Minibinder edits against a STAS domain-containing protein from Georgenia

Target sequence (possibly one domain of the protein): MARAQEAGWVSVLASETATRLVLTGELDEAVIHDLRAAVDAAARRALPTEIDARNVTFMDSSSVAALTRLAARLSTRPRLIEPPELLRFLLDVTKLDEAMDVVEQDPGFVGEPLHRKPDVTPA

Starting binder, 66 residues: MSREARRREFREILEELMELREEREELLGGEEEEELPPEKRERVREIAARIRELKRELYREIEREQ

Predicted structure:
């Protein structure tokens, strides 16, 4: 059986101009490895990064720290898309709101799922 | 020593913060603290102090993950 939507889930979408992390459910130790891999992938792409957090129901300290590290590695502030009130509260208490911009309405994203890949230099 | 104080999960702290914030909003009902009966006013102040304490605990936990 697939995990319930309350269970944490992380995916990465990529376009030519941006990266979007899609976070869902409870982000804790069960998904921290996936979250860190997604953070690393986004940071390596070094493009404007958006975080779709509308379906996040919880984050633990390690997940907050991972997003903090992402924000520190990017050259522009990540955009947090439609965070629920819980996450807005979490941003305030953890000071993540100092490193991100909240976007109240999703402007949309057209991109493809990103899979982990070795460093391949086509140029 | 600080590990015993940390047995409380990050999740439990956040859940308490959310409950306290909800209670505070219910007590205020859109009014100013000064407009409340003394009993409610006292509770609102207790909630504020507890929220400040819990925020400090959360921040310390995040810093430990750094």
């Amino acid at each position: 059986m697939a995990r319930a939507q309350e269970a944490g889930w992380v995916s990465v979408l990529a376009s030519e101009t941006a990266t979007r992390l899609v976070l869902t459910g409870e982000l804790d130790e069960a998904v921290i490895h996936d979250l860190r891999a997604a953070v690393d992938a986004a940071a390596r792409r070094a493009l404007p990064t958006e975080i779709d957090a509308r379906n996040v129901t919880f984050m633990d300290s390690s997940s907050v720290a991972a997003l903090t590290r992402l924000a520190a590695r990017l050259s522009t502030r990540p955009r947090l898309i439609e965070p629920p009130e819980l996450l807005r509260f979490l941003l305030d208490v953890t000071k993540l709101d100092e490193a991100m911009d909240v976007v109240e309405q999703d402007p949309g994203f057209v991109g493809e799922p990103l899979h982990r890949k070795p460093d391949v230099t086509p140029a | 020593m600080s590990r015993e104080a940390r047995r409380r999960e990050f999740r439990e702290i956040l859940e308490e913060l959310m409950e306290l914030r909800e209670e505070r909003e219910e007590l205020l009902g859109g009014e100013e603290e000064e407009e409340l009966p003394p009993e409610k006013r006292e509770r609102v102040r207790e909630i504020a102090a507890r929220i400040r304490e819990l925020k400090r605990e959360l921040y310390r936990e995040i810093e430990r993950e750094q």

The site combined a hydrophobic patch on the target (Phe58, Leu86, Phe89, Leu90, Val93) with a polar rim that included Glu26, Asp60, Ser61 and Glu85. The binder met it with two helices. All structures and outcomes here were computed, and none was tested experimentally. Each candidate was made from the best design so far, called the template, and compared with it.

Phe10Leu came out behind in the prediction. In the binder's first helix, Phe10 had rested on the target's Phe58, Met59, Asp60 and Ser61. With leucine the complex could not be modelled reliably, suggesting that this stretch needed the broad face of the ring.

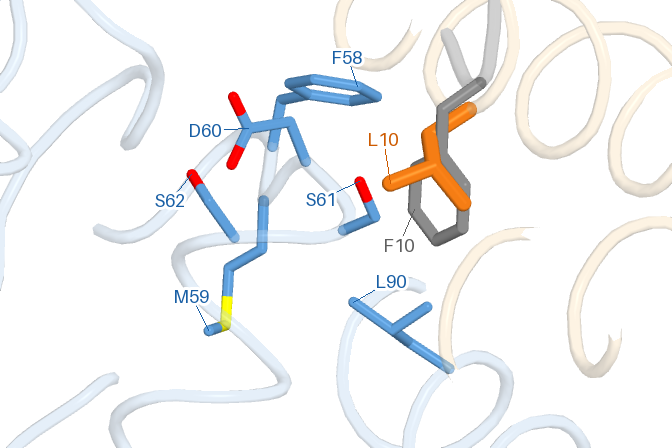
Phe10Leu laid onto the template's pose near target Phe58 to Ser62 and Leu90, with the old side chain gray, the new one orange and target residues blue. Only one of the repeated predictions is pictured each time, with dashes for its possible hydrogen bonds; a bond that most other predictions lack is treated as absent in the text.

Arg64Glu was predicted to boost binding and became the template. Neither side chain at this second-helix position touched the target consistently, so the charge reversal presumably acted indirectly. Elsewhere, binder Leu17 reached target Val93, binder Ile62 reached target Ala65, and binder Arg21 formed a salt bridge with target Asp92.

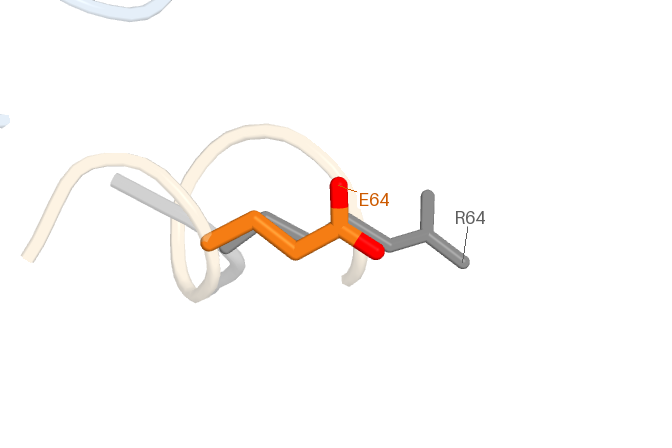
Arg64Glu, with no target residue close enough to be drawn.

Glu65Ala left predicted binding about level, and the template stayed. Near the end of the second helix, alanine still lay against the target's Ser61 and Ser62 but lost the hydrogen bond to Ser61 and the contact with Ala65. That hydrogen bond apparently contributed little.

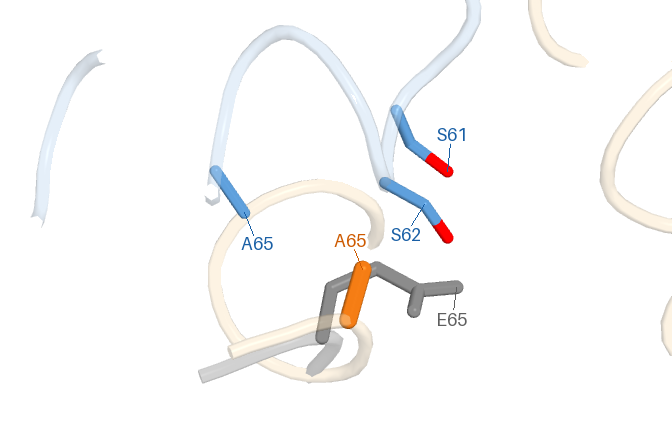
Glu65Ala beside target Ser61, Ser62 and Ala65.

Arg11Ile underperformed in silico. The first-helix arginine had formed a salt bridge with target Glu26 while lying against target Phe58. Isoleucine has neither the charge nor the reach to do both, which may be why no dependable binding mode emerged.

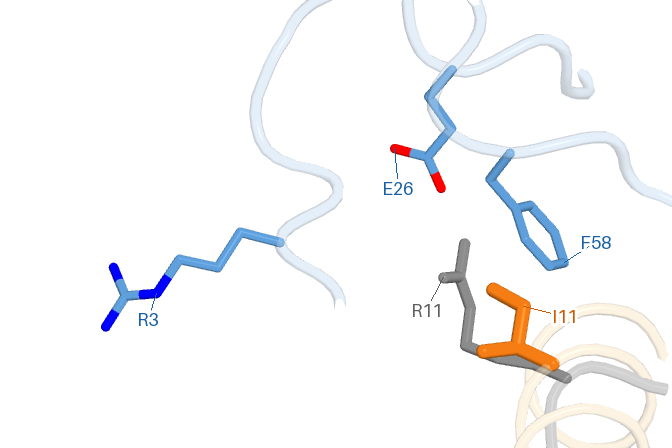
Arg11Ile beside target Arg3, Glu26 and Phe58.

With Leu14Phe + Glu15Asp, predicted binding was weaker. The phenylalanine kept leucine's contacts with target Phe58 and Leu90 and added Leu86, while binder position 15 stayed out of the interface. Binder Arg21, however, lost its salt bridge to target Asp92. The ring may have shifted the first helix, or aspartate, a poorer helix former, may have weakened it.

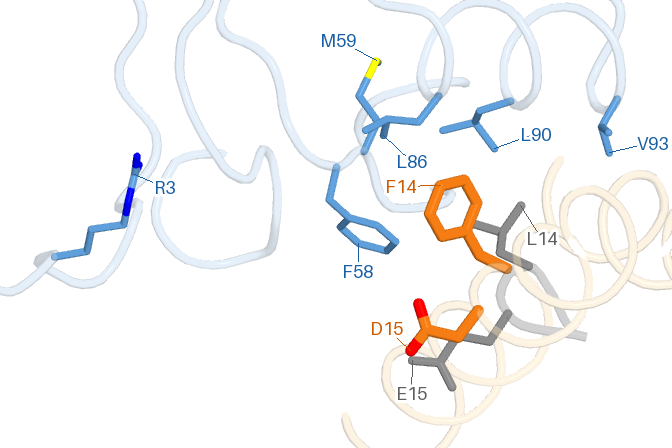
Leu14Phe + Glu15Asp near target Phe58, Met59, Leu86, Leu90 and Val93.

Phe10Ile + Gln66Phe was predicted to be very harmful. Binder Phe10 had covered target Asp60 and Ser61, and the terminal Gln66 had only grazed target Ala65 and Thr68. The candidate had no trustworthy placement. Losing the ring at position 10 was a plausible cause, given Phe10Leu, though the other edit could have contributed.

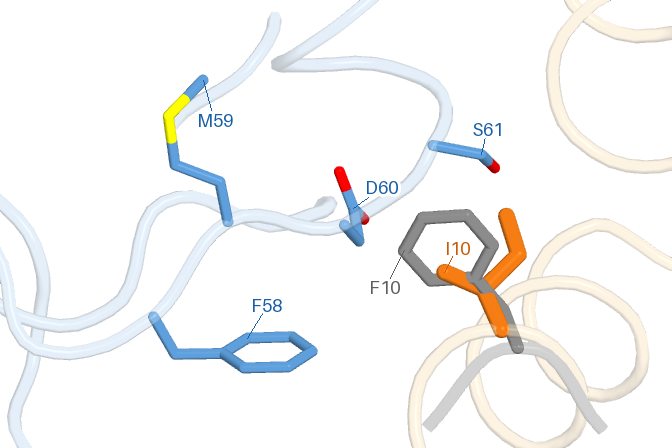
Phe10Ile laid onto the template's pose beside target Phe58, Met59, Asp60 and Ser61.

Glu4Arg + Gln66Met outperformed the template in silico, and both edits were carried forward. Binder position 4 made no lasting contact either way. Methionine settled onto the target's Ala65, Thr68 and Arg69, with a backbone hydrogen bond to Arg69, while binder Glu65 lost its hydrogen bond to target Ser61. A flexible, nonpolar side chain probably suited this helix surface, although it was not tested alone.

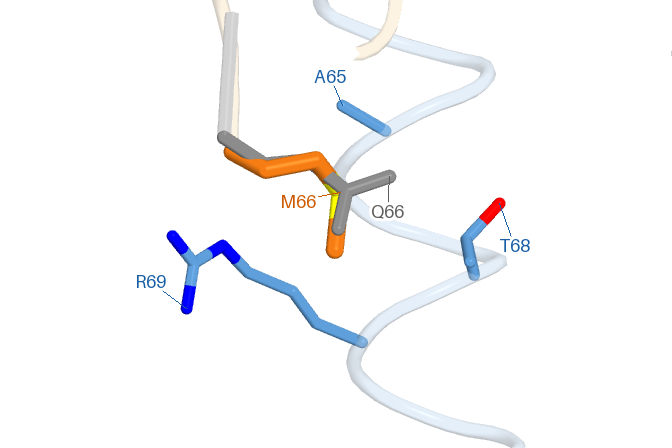
Gln66Met beside target Ala65, Thr68 and Arg69.

Phe10Leu + Glu65Tyr came out far behind in the prediction, with its position on the target uncertain. In the template, binder Phe10 had touched target Asp60, Ser61 and Leu90, and binder Glu65 had paired with target Arg36. Phe10Leu had already been unfavorable alone, and a bulky tyrosine beside target Ser61 and Ser62 may have compounded the loss.

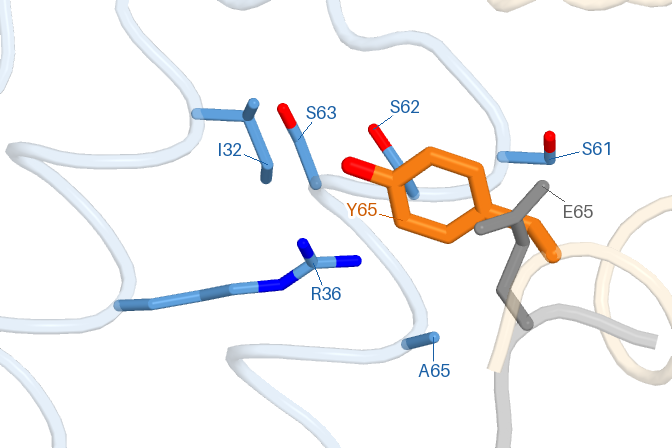
Glu65Tyr laid onto the template's pose near target Ile32, Arg36, Ser61, Ser62 and Ala65.

Ile62Leu + Met66Ser was predicted to diminish binding. In the second helix, leucine kept target Ser61, Val64 and Thr94 but lost Ala65. Serine merely brushed target Arg69, giving up methionine's packing. Binder Glu65 also traded its salt bridge with target Arg36 for the hydrogen bond to Ser61. Thinner nonpolar coverage at the binder's end was a likely explanation.

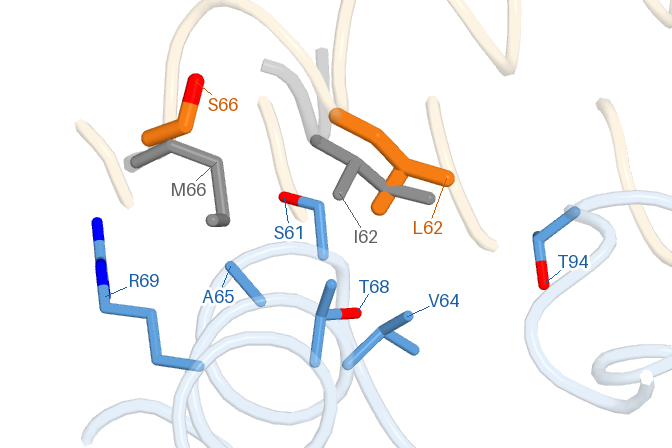
Ile62Leu + Met66Ser near target Ser61, Val64, Ala65, Thr68, Arg69 and Thr94.

Lys55Gly + Tyr59Leu made predicted binding much stronger and gave the next template. In the second helix, Lys55 had leaned on target Val93, whereas glycine hardly met Val93 or Thr94. Tyr59 had touched target Thr94 and Lys95 and hydrogen-bonded to the Thr94 backbone; leucine contacted Thr94 and the hydrophobic Leu96 instead. Several other second-helix contacts disappeared, while binder Leu14 gained target Phe58 and binder Arg21 paired with target Glu85. The smaller side chains may have let the binder reseat, but their contributions could not be separated.

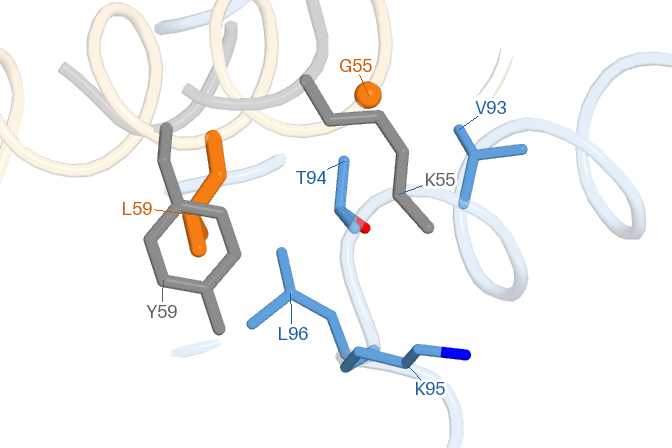
Lys55Gly + Tyr59Leu beside target Val93, Thr94, Lys95 and Leu96.

Ile51Met + Glu57Arg underperformed in silico. In the second helix, methionine touched target Phe89 as isoleucine had, and position 57 remained clear of the target. Binder Leu14 moved from target Phe58 to Phe89, and binder Arg7 gained a salt bridge with target Glu29. These contacts did not explain the decline.

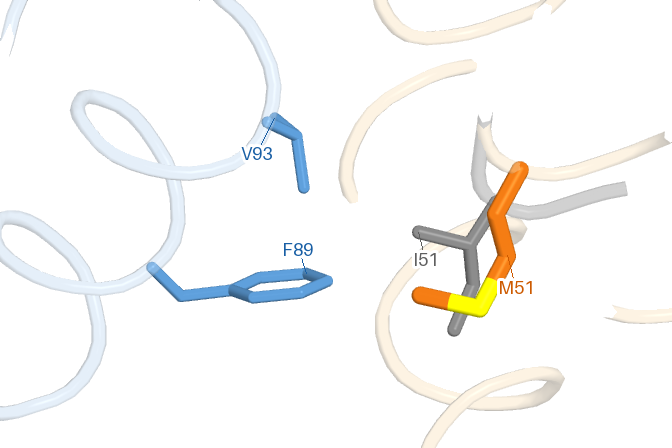
Ile51Met beside target Phe89 and Val93.

For Arg11Asn + Arg21Phe + Leu59Ile, predicted binding was far weaker, and no convincing complex formed. The edits removed the arginines that had paired with target Glu26 and Glu85, and reshaped the side chain against target Thr94 and Leu96. Losing charge pairing on both sides of the hydrophobic patch was the likeliest cause, in keeping with Arg11Ile.

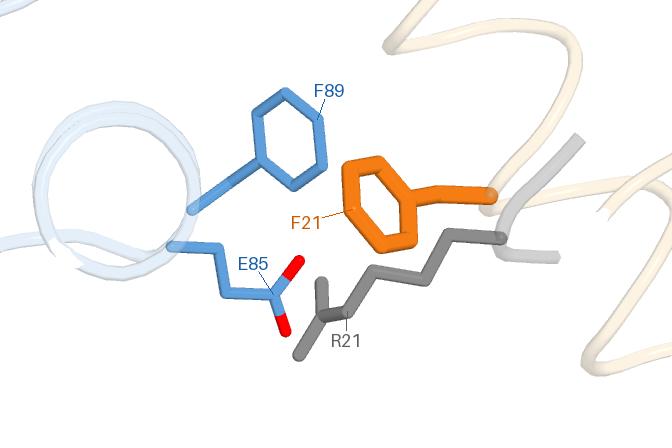
Arg21Phe beside target Glu85 and Phe89.

Glu22Ala + Glu61Met + Glu65Ala was predicted to be harmless but no improvement, and was not kept. Binder position 22 had no stable contact, and position 61 only skimmed target Ser61 either way. The new alanine at 65 stayed against target Ser61 and Ser62 and added a backbone hydrogen bond to Arg69. These glutamates appeared dispensable.

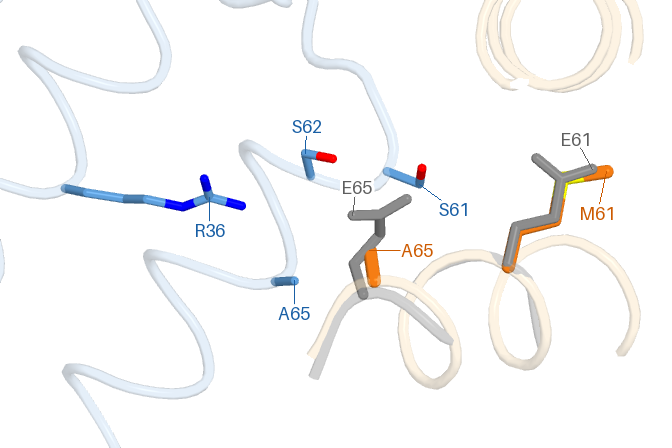
Glu61Met + Glu65Ala near target Arg36, Ser61, Ser62 and Ala65.

Leu17Ala + Glu25Asp came out roughly even in the prediction, leaving the template in place. In the first helix, alanine still reached target Phe89, so a methyl group seemed sufficient against that ring. Neither acid at binder position 25 engaged the target steadily.

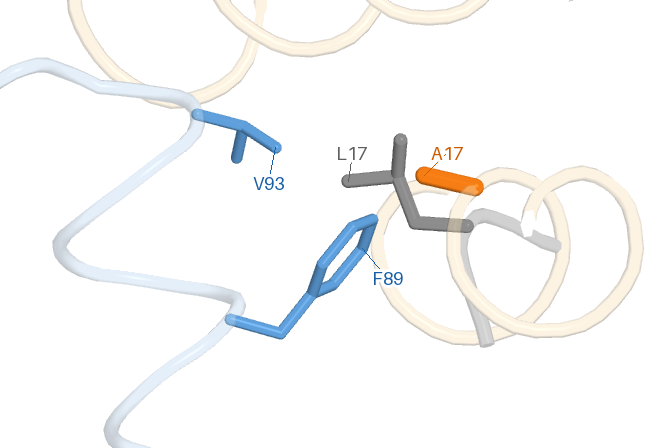
Leu17Ala beside target Phe89 and Val93.

Arg8Asp + Leu17Ala + Glu61Met was predicted to be helpful, and all three edits entered the template. Binder position 8 stayed off the interface, Ala17 kept target Phe89, and Met61 remained marginal to target Ser61. Binder Arg7 and Phe10 gained target Phe58, Leu14 shifted from Phe58 to Phe89, and Ile51 left Phe89. The latter two edits had each appeared in neutral candidates, hinting at an indirect effect of Arg8Asp or of the combination.

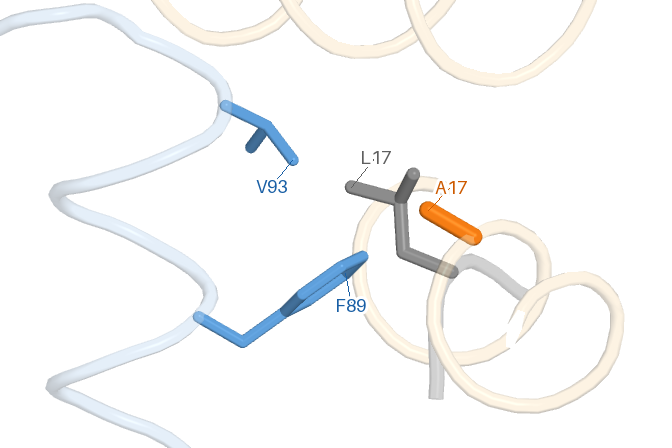
Leu17Ala with target Phe89 and Val93 drawn.

Arg3Ala + Arg7Gln + Leu59Met made no clear difference in silico and was not adopted. Binder Ala3 still touched target Glu29, and Met59 retained target Thr94 and Leu96. Gln7 replaced the salt bridge to target Asp28 with a hydrogen bond and lost Phe58 and Asp60, while binder Phe10 also left Phe58. This rim seemed to tolerate a neutral polar partner.

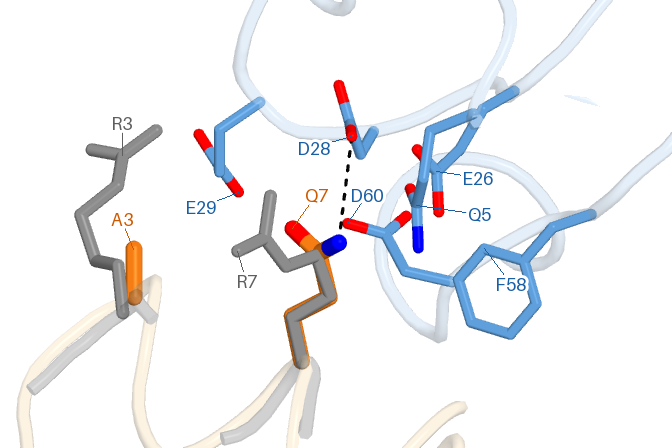
Arg3Ala + Arg7Gln near target Glu26, Asp28, Glu29, Phe58 and Asp60.

Arg7Lys + Leu14Gln + Met61Ile was predicted to diminish binding sharply. Lysine kept the salt bridge to target Asp28 but lost Phe58 and Asp60, and binder position 61 remained peripheral. Gln14 hydrogen-bonded to the target's Met59 backbone and kept Leu86 and Leu90 but lost Phe89, while binder Phe10 lost target Phe58 and Leu90. A polar amide in the hydrophobic patch was the most plausible cause, though it was not isolated.

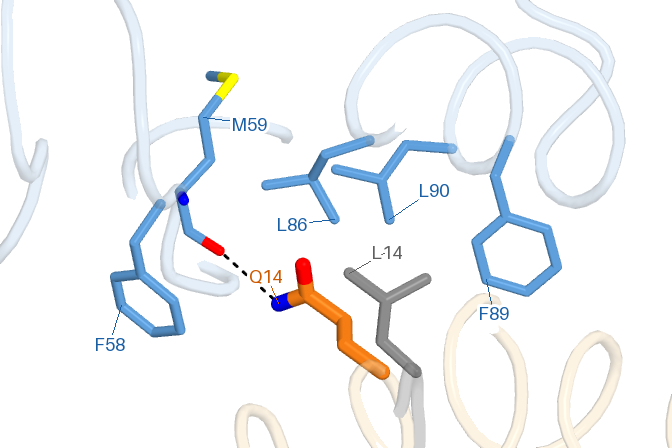
Leu14Gln among target Phe58, Met59, Leu86, Phe89 and Leu90.

The best design, far ahead of the start in the prediction, carried Glu4Arg + Arg8Asp + Leu17Ala + Lys55Gly + Tyr59Leu + Glu61Met + Arg64Glu + Gln66Met: MSRRARRDEFREILEEAMELREEREELLGGEEEEELPPEKRERVREIAARIRELGRELLRMIEEEM

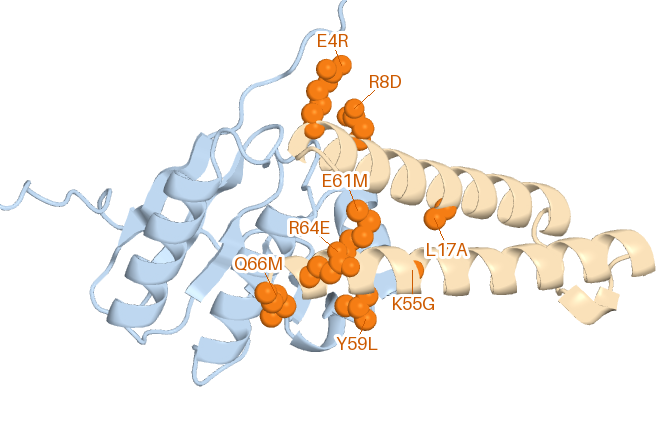
The final complex, with the target pale blue, the binder pale orange and side chains that differ from the start as orange spheres.

Overall, the predictions favored a hydrophobic center flanked by positive charges. On the binder's first helix, that meant phenylalanine at 10 against target Phe58, Asp60, Ser61 and Leu90, and leucine at 14 against target Leu86, Phe89 and Leu90, with alanine sufficient at 17. Arginines at binder positions 11 and 21 paired with target Glu26 and Glu85. On the second helix and tail, the predictions favored glycine at 55 together with leucine at 59 (methionine also appeared acceptable) toward target Thr94 and Leu96, isoleucine at 62 toward target Val64 and Ala65, and methionine at 66 toward target Thr68 and Arg69.

The clearest things to avoid, by these predictions, were aliphatic replacements for binder Phe10 and loss of Arg11. Removing Arg21, putting a polar or aromatic residue at 14 and shortening Met66 also looked unfavorable, but each was tested only alongside other edits.